# Interface edits in a minibinder against an oyster C-type lectin

The target is C-type lectin domain family 17, member A-like isoform X2, from Saccostrea cucullata.

Target sequence: MEDITMIQVLILWSAPLLTCADCPTGWKNFQDKCYFLSHTLETWTGASIICQSYHSKLAEPNTHSEIGYLSSEVSSVSAGEFWVGITDIIAENQWIYDSSLTPIEITNWGPNEPDGQQGENCVIMSAWFHGKYADVECHTKRKFICERDKPLIGQIVG

Starting binder sequence: QTEEERLDMEFMMLLHIAVFAKEKRSAKQARRAAGEDEDEDEDDMSDEELNEIFKQLLEQAKALLKKATDPEIRRKLRLLIKMLERQ

All structures and outcomes are computed predictions, and none is confirmed by experiment.

## Design 1: R75->A and L79->A

The binder bearing R75->A and L79->A is predicted to engage the target far less tightly than the starting binder does. Before the edits, helix 3 of the binder uses R75 to hydrogen-bond to the backbone of target S100 and L79 to pack against target L101. Alanine offers neither the reach nor the bulk, and the variant cannot be placed reliably on the target. Either loss could be responsible. The starting binder remains the current lead.

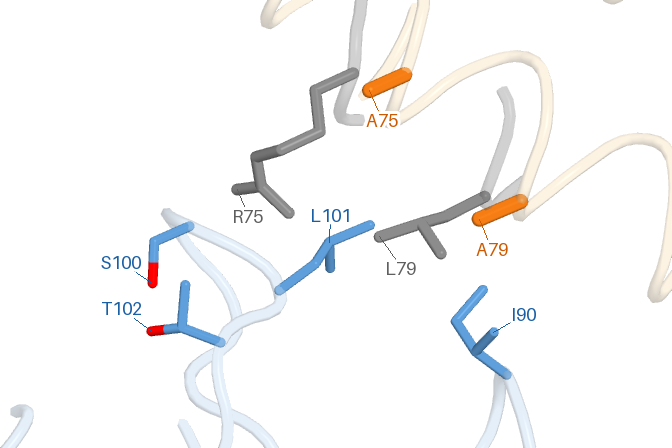
R75->A and L79->A near target I90, S100, L101 and T102, with old side chains gray, new ones orange and target residues blue. These views use one predicted model apiece and draw its polar contacts as dashes; the discussion ignores those that don't recur across predictions.

## Design 2: V19->A and K76->E

Checked in silico, V19->A with K76->E looks like a downgrade. In the current lead, V19 on helix 1 rests against target T45, I89 and C138, while K76 on helix 3 hydrogen-bonds to the backbone of target S99 and lies along S100 and L101. Neither replacement holds a stable contact, and the binder sits differently, plausibly because both helices lose support at once.

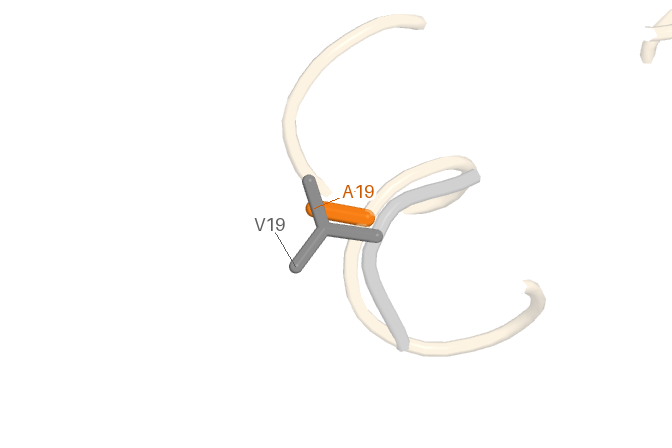
V19->A, with the old binder overlaid on the new pose and no target residue near enough to draw.

## Design 3: E72->F and L79->F

The prediction for E72->F with L79->F is a large setback. On binder helix 3, E72 only grazes target S100, whereas L79 packs against target L101. With the phenylalanines, no dependable binding arrangement emerges. A rigid ring may fit poorly at position 79, although the edit at 72 could also contribute.

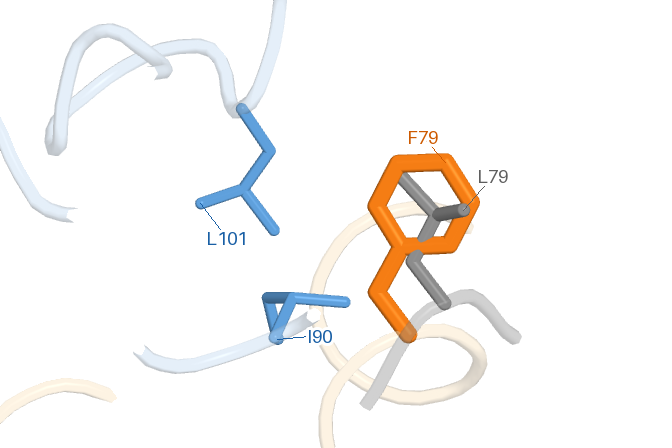
L79->F beside target I90 and L101.

## Design 4: K22->N and R86->I

K22->N with R86->I is expected to weaken binding greatly. K22 on binder helix 1 lies against target I89 and hydrogen-bonds to its backbone, and R86 on binder helix 3 bonds to the backbone of target I90. Asparagine is shorter than lysine, and isoleucine has no side-chain donor. Losing access to this target loop may explain why the variant's placement is uncertain.

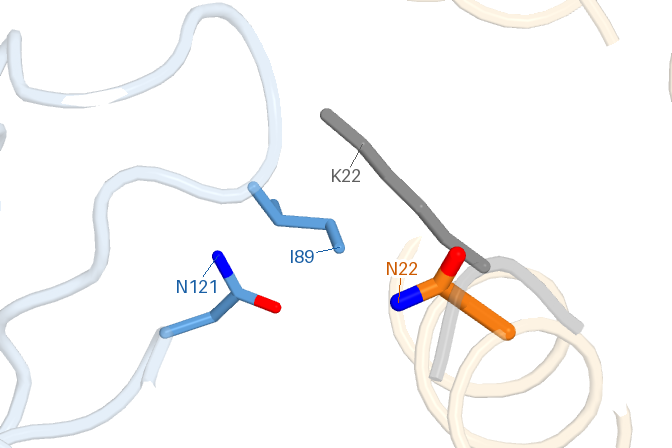
K22->N with target I89 and N121.

## Design 5: E23->L and K76->R

Modelled engagement of the target wanes with E23->L and K76->R. E23 on binder helix 1 touches target C138 and hydrogen-bonds to the C138 and H139 backbone and the H139 side chain, whereas leucine simply packs against target I89 and C138. Binder R76 reproduces the lysine's contacts.

Elsewhere, binder M12 meets target S99, and binder H16 packs against target S48 while moving its hydrogen bond from S48 to D98. Binder V19 loses target C138, and binder R86 loses its bond to target I90. The lost hydrogen bonds may matter, but the cost cannot be assigned to either edit.

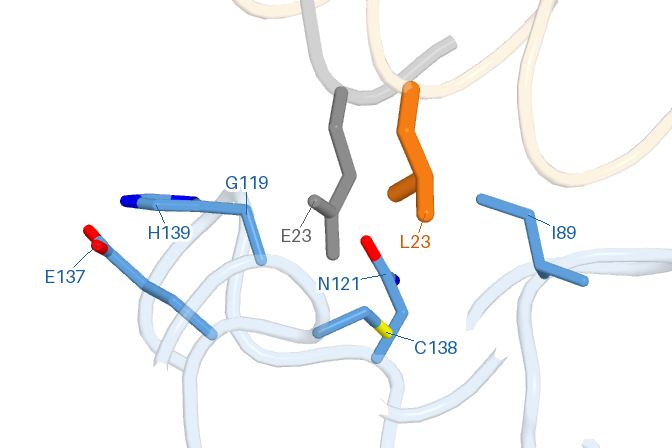
E23->L among target residues including I89, E137, C138 and H139.

## Design 6: E72->K and L80->E

The binder bearing E72->K and L80->E is predicted to engage the target less tightly than the current lead does. On binder helix 3, position 72 loses its faint touch on target S100, while position 80 still skims target I90. Binder M12 and H16 gain contact with target D98, and binder R75 bonds to the backbone of target L101, so the contacts do not explain the decline. A carboxylate beside nonpolar I90 is one possible cost.

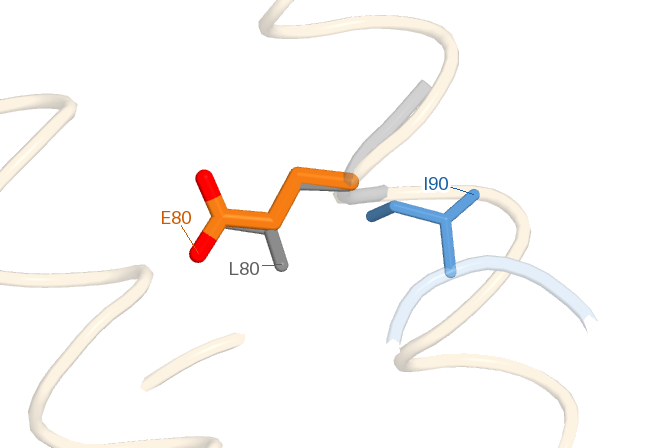
L80->E next to target I90.

## Design 7: F11->Y and M83->F

In silico, F11->Y with M83->F looks like a downgrade. Position 11 on binder helix 1 packs against target L101 with either ring. On binder helix 3, M83 meets target I90, and phenylalanine reaches I89 as well. The contacts give no clear cause, though a partly buried tyrosine hydroxyl could carry a penalty.

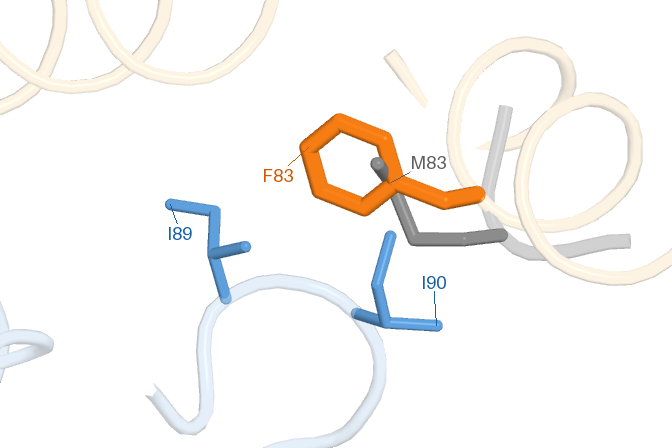
M83->F with target I89 and I90.

## Design 8: E23->I and I53->L

The prediction for E23->I with I53->L is an improvement. Binder I23 gives up the glutamate's hydrogen bonds to target C138 and H139 and packs against I89 and C138. Position 53, on binder helix 2, has no lasting target contact before or after. Binder M12 gains target D98 and S99, binder H16 trades its hydrogen bond to target S48 for packing, and binder V19 loses target C138.

The glutamate's hydrogen bonds thus appear dispensable. Leucine touches the same residues in design 5, so the opposite outcome may reflect side-chain shape or the accompanying edits. Both edits are carried forward as the current lead.

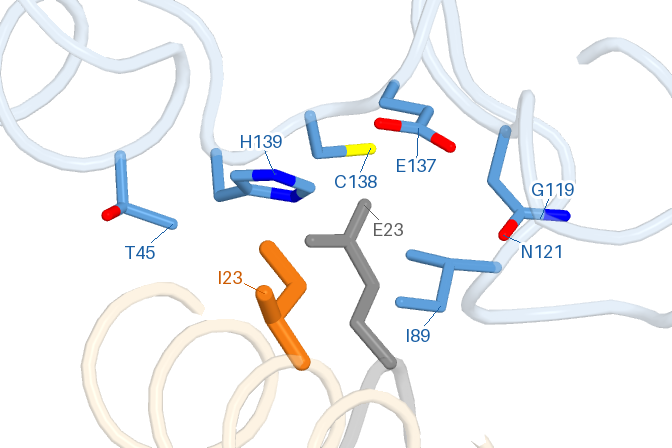
E23->I among target residues including T45, I89, C138 and H139.

## Design 9: L79->I

L79->I is expected to strengthen binding. Both side chains pack against target L101 from binder helix 3, so the gain comes without a new partner. Isoleucine branches closer to the backbone and may fit the target leucine more snugly. The credit belongs to this single edit, which joins the current lead.

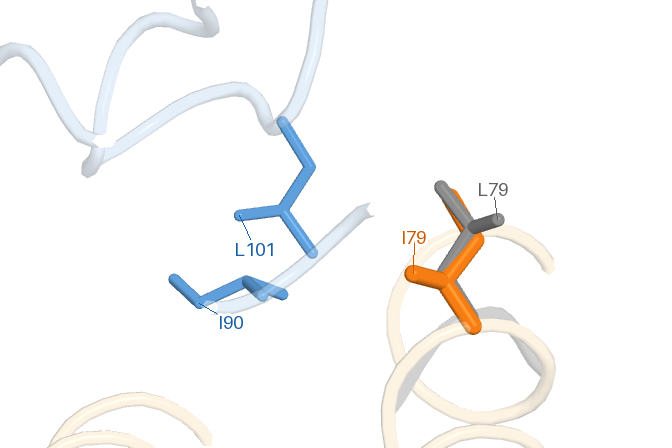
L79->I beside target I90 and L101.

## Design 10: D39->E

Modelled engagement persists essentially unchanged with D39->E. The residue lies in a binder loop and forms no stable target contact in either form, so lengthening it while keeping its charge probably matters little. The edit is not kept.

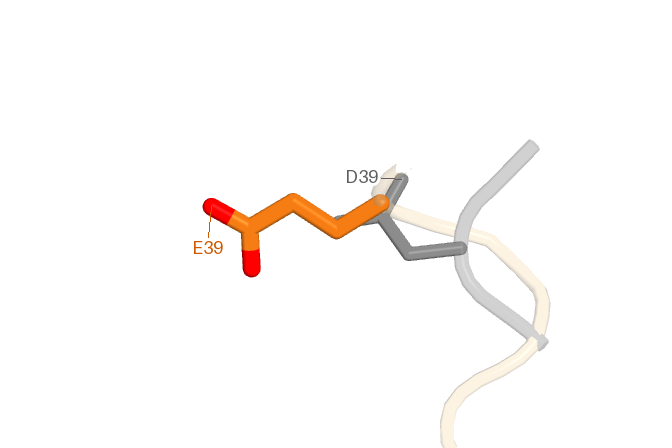
D39->E, with no target residue close enough to show.

## Design 11: K76->L and M83->F

The binder bearing K76->L and M83->F is predicted to engage the target less tightly than the current lead does. Binder L76 still lies against target S100 and L101 but cannot donate the lysine's hydrogen bond to the S99 backbone. Binder F83 packs against target I89 and I90, which methionine only brushes in the current lead, and binder L15 gains target D98 and L101.

However, binder K22 loses its bond to the target I89 backbone, and binder R86 loses a salt bridge with target E92. The added packing seemingly fails to repay the polar losses.

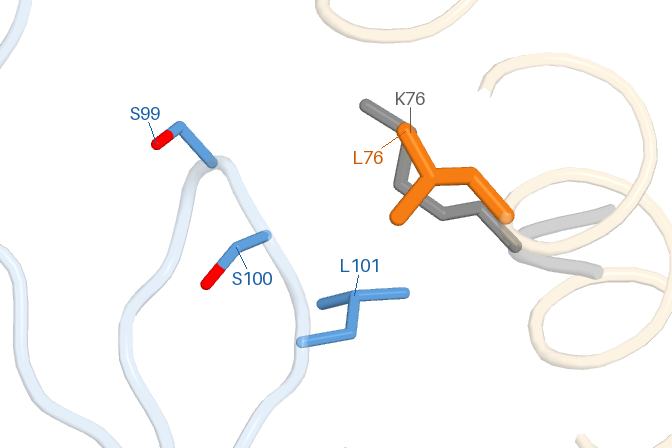
K76->L alongside target S99, S100 and L101.

## Design 12: A63->E

Checked in silico, A63->E makes little difference. Position 63 on binder helix 2 has no persistent target contact as alanine or glutamate, which probably explains why the added charge is tolerated. The current lead keeps alanine.

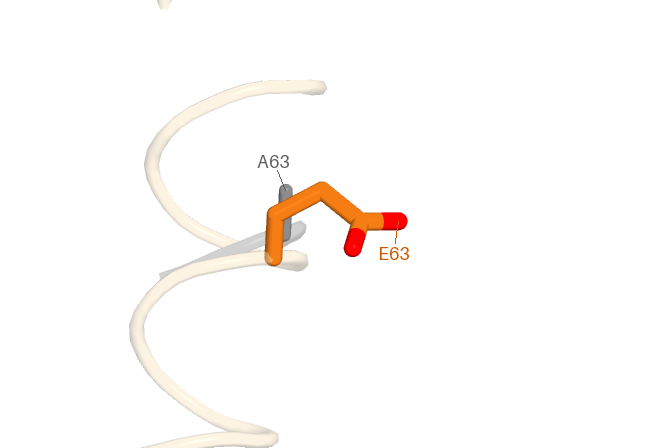
A63->E, with no target residue within drawing range.

## Design 13: H16->I and M83->Y

The prediction for H16->I with M83->Y is an improvement. H16 on binder helix 1 touches target S48 and hydrogen-bonds to target D98, whereas isoleucine lies across T45, S48, I49 and Q52 of the target helix. Binder Y83 turns a marginal contact with target I89 and I90 into packing. Binder L15 gains target D98 as binder M12 loses it, binder K22 loses its bond to target I89, and binder K76 loses target L101.

Broader coverage of the target helix is a plausible source of the gain, since phenylalanine at 83 meets the same residues as tyrosine in two designs that fare worse. Neither edit is isolated, however. Both enter the current lead.

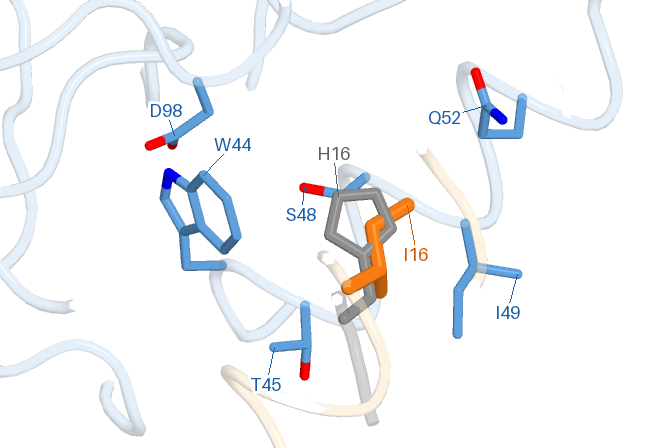
H16->I with target W44, T45, S48, I49, Q52 and D98.

## Design 14: L7->A and F11->A

L7->A with F11->A is expected to weaken binding sharply. On binder helix 1, L7 has no consistent target contact, while F11 rests on target L101. The variant has no reliably modelled complex. Uncovering L101 is the likelier cause, although L7 could matter indirectly. The edits are dropped.

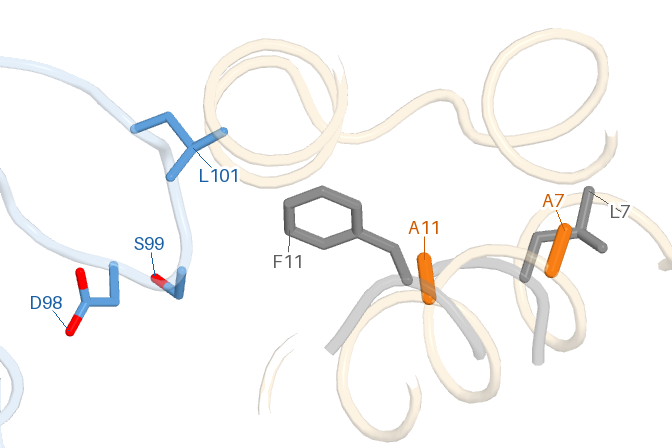
L7->A and F11->A, with the variant overlaid on the earlier pose, near target D98, S99 and L101.

## Design 15: K55->R and A63->E

Modelled engagement stays about level with K55->R and A63->E. Both sit on binder helix 2, without sustained target contact before or after. Together with design 12, this suggests that both positions tolerate such changes. Neither edit is retained.

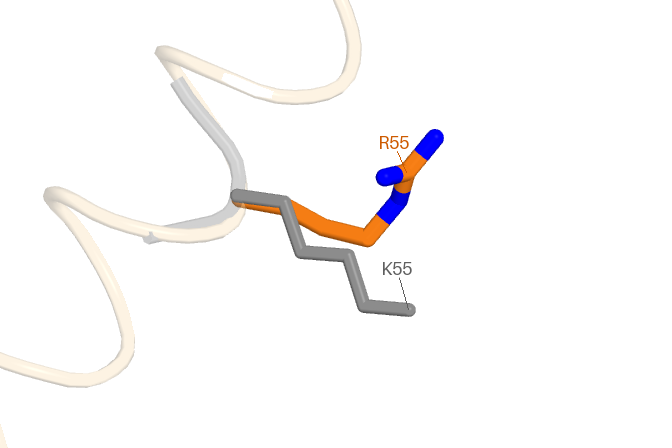
K55->R, with no target residue near enough to appear.

## Design 16: I23->G

The binder bearing I23->G is predicted to engage the target about as tightly as the current lead does. Glycine gives up the isoleucine's contact with target C138, which binder V19 picks up while leaving target T45. Binder M12 and K76 regain target D98 and L101, respectively, while binder L15 and I16 lose target I90 and I49. These shifts may offset one another, and a side chain at 23 appears unnecessary in this setting. The current lead stands.

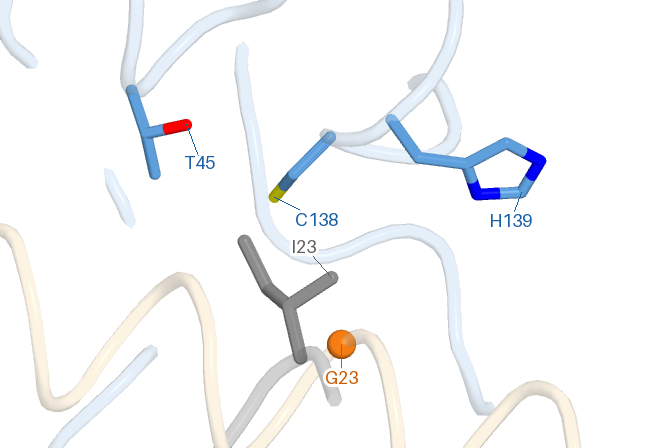
I23->G near target T45, C138 and H139.

## The final design and what the target favors

The best design overall carries H16->I, E23->I, I53->L, L79->I and M83->Y, and is predicted to bind far better than the starting binder.

Final binder sequence: QTEEERLDMEFMMLLIIAVFAKIKRSAKQARRAAGEDEDEDEDDMSDEELNELFKQLLEQAKALLKKATDPEIRRKLRILIKYLERQ

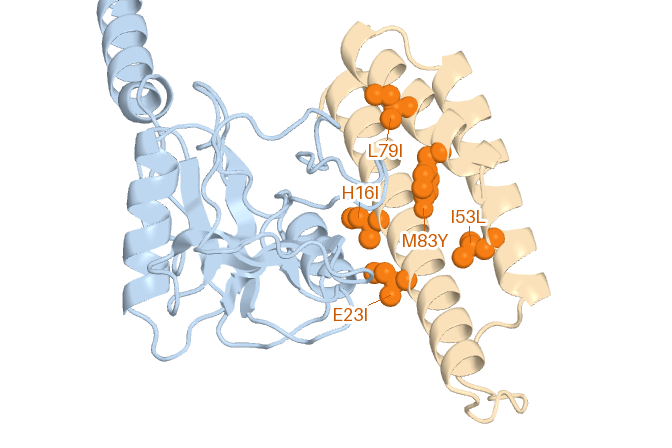
The whole final complex, with the target pale blue, the binder pale orange and side chains that differ from the start as orange spheres.

The predictions favor a largely nonpolar face on binder helices 1 and 3. Binder F11, L15 and I79 gather around target L101, and the preference for isoleucine over leucine at 79 is the only gain traced to a single edit. Branched aliphatic side chains appear to suit the target helix: binder I16 spans target T45 to Q52, and binder V19 bridges target W44 and T45 to I89 and I90. Binder Y83 covers the latter pair and is favored together with I16.

The predictions also favor long, basic side chains beside the target's loops. Binder R75 and K76 donate hydrogen bonds to the backbone of target S100 and S99, and every design that replaces K76 fares worse, even with arginine. Binder K22 and R86 are best kept too, although their original backbone bonds do not persist in the final complex. Binder position 23 needs neither its original hydrogen bonds nor bulk, and the changes tried at 39, 55 and 63 offer nothing.

The predictions disfavor alanine at binder positions 11, 19, 75 and 79, phenylalanine at 79 or 83, tyrosine at 11 and glutamate at 80. Each of these cautions rests on paired edits, so the share due to any one position remains uncertain.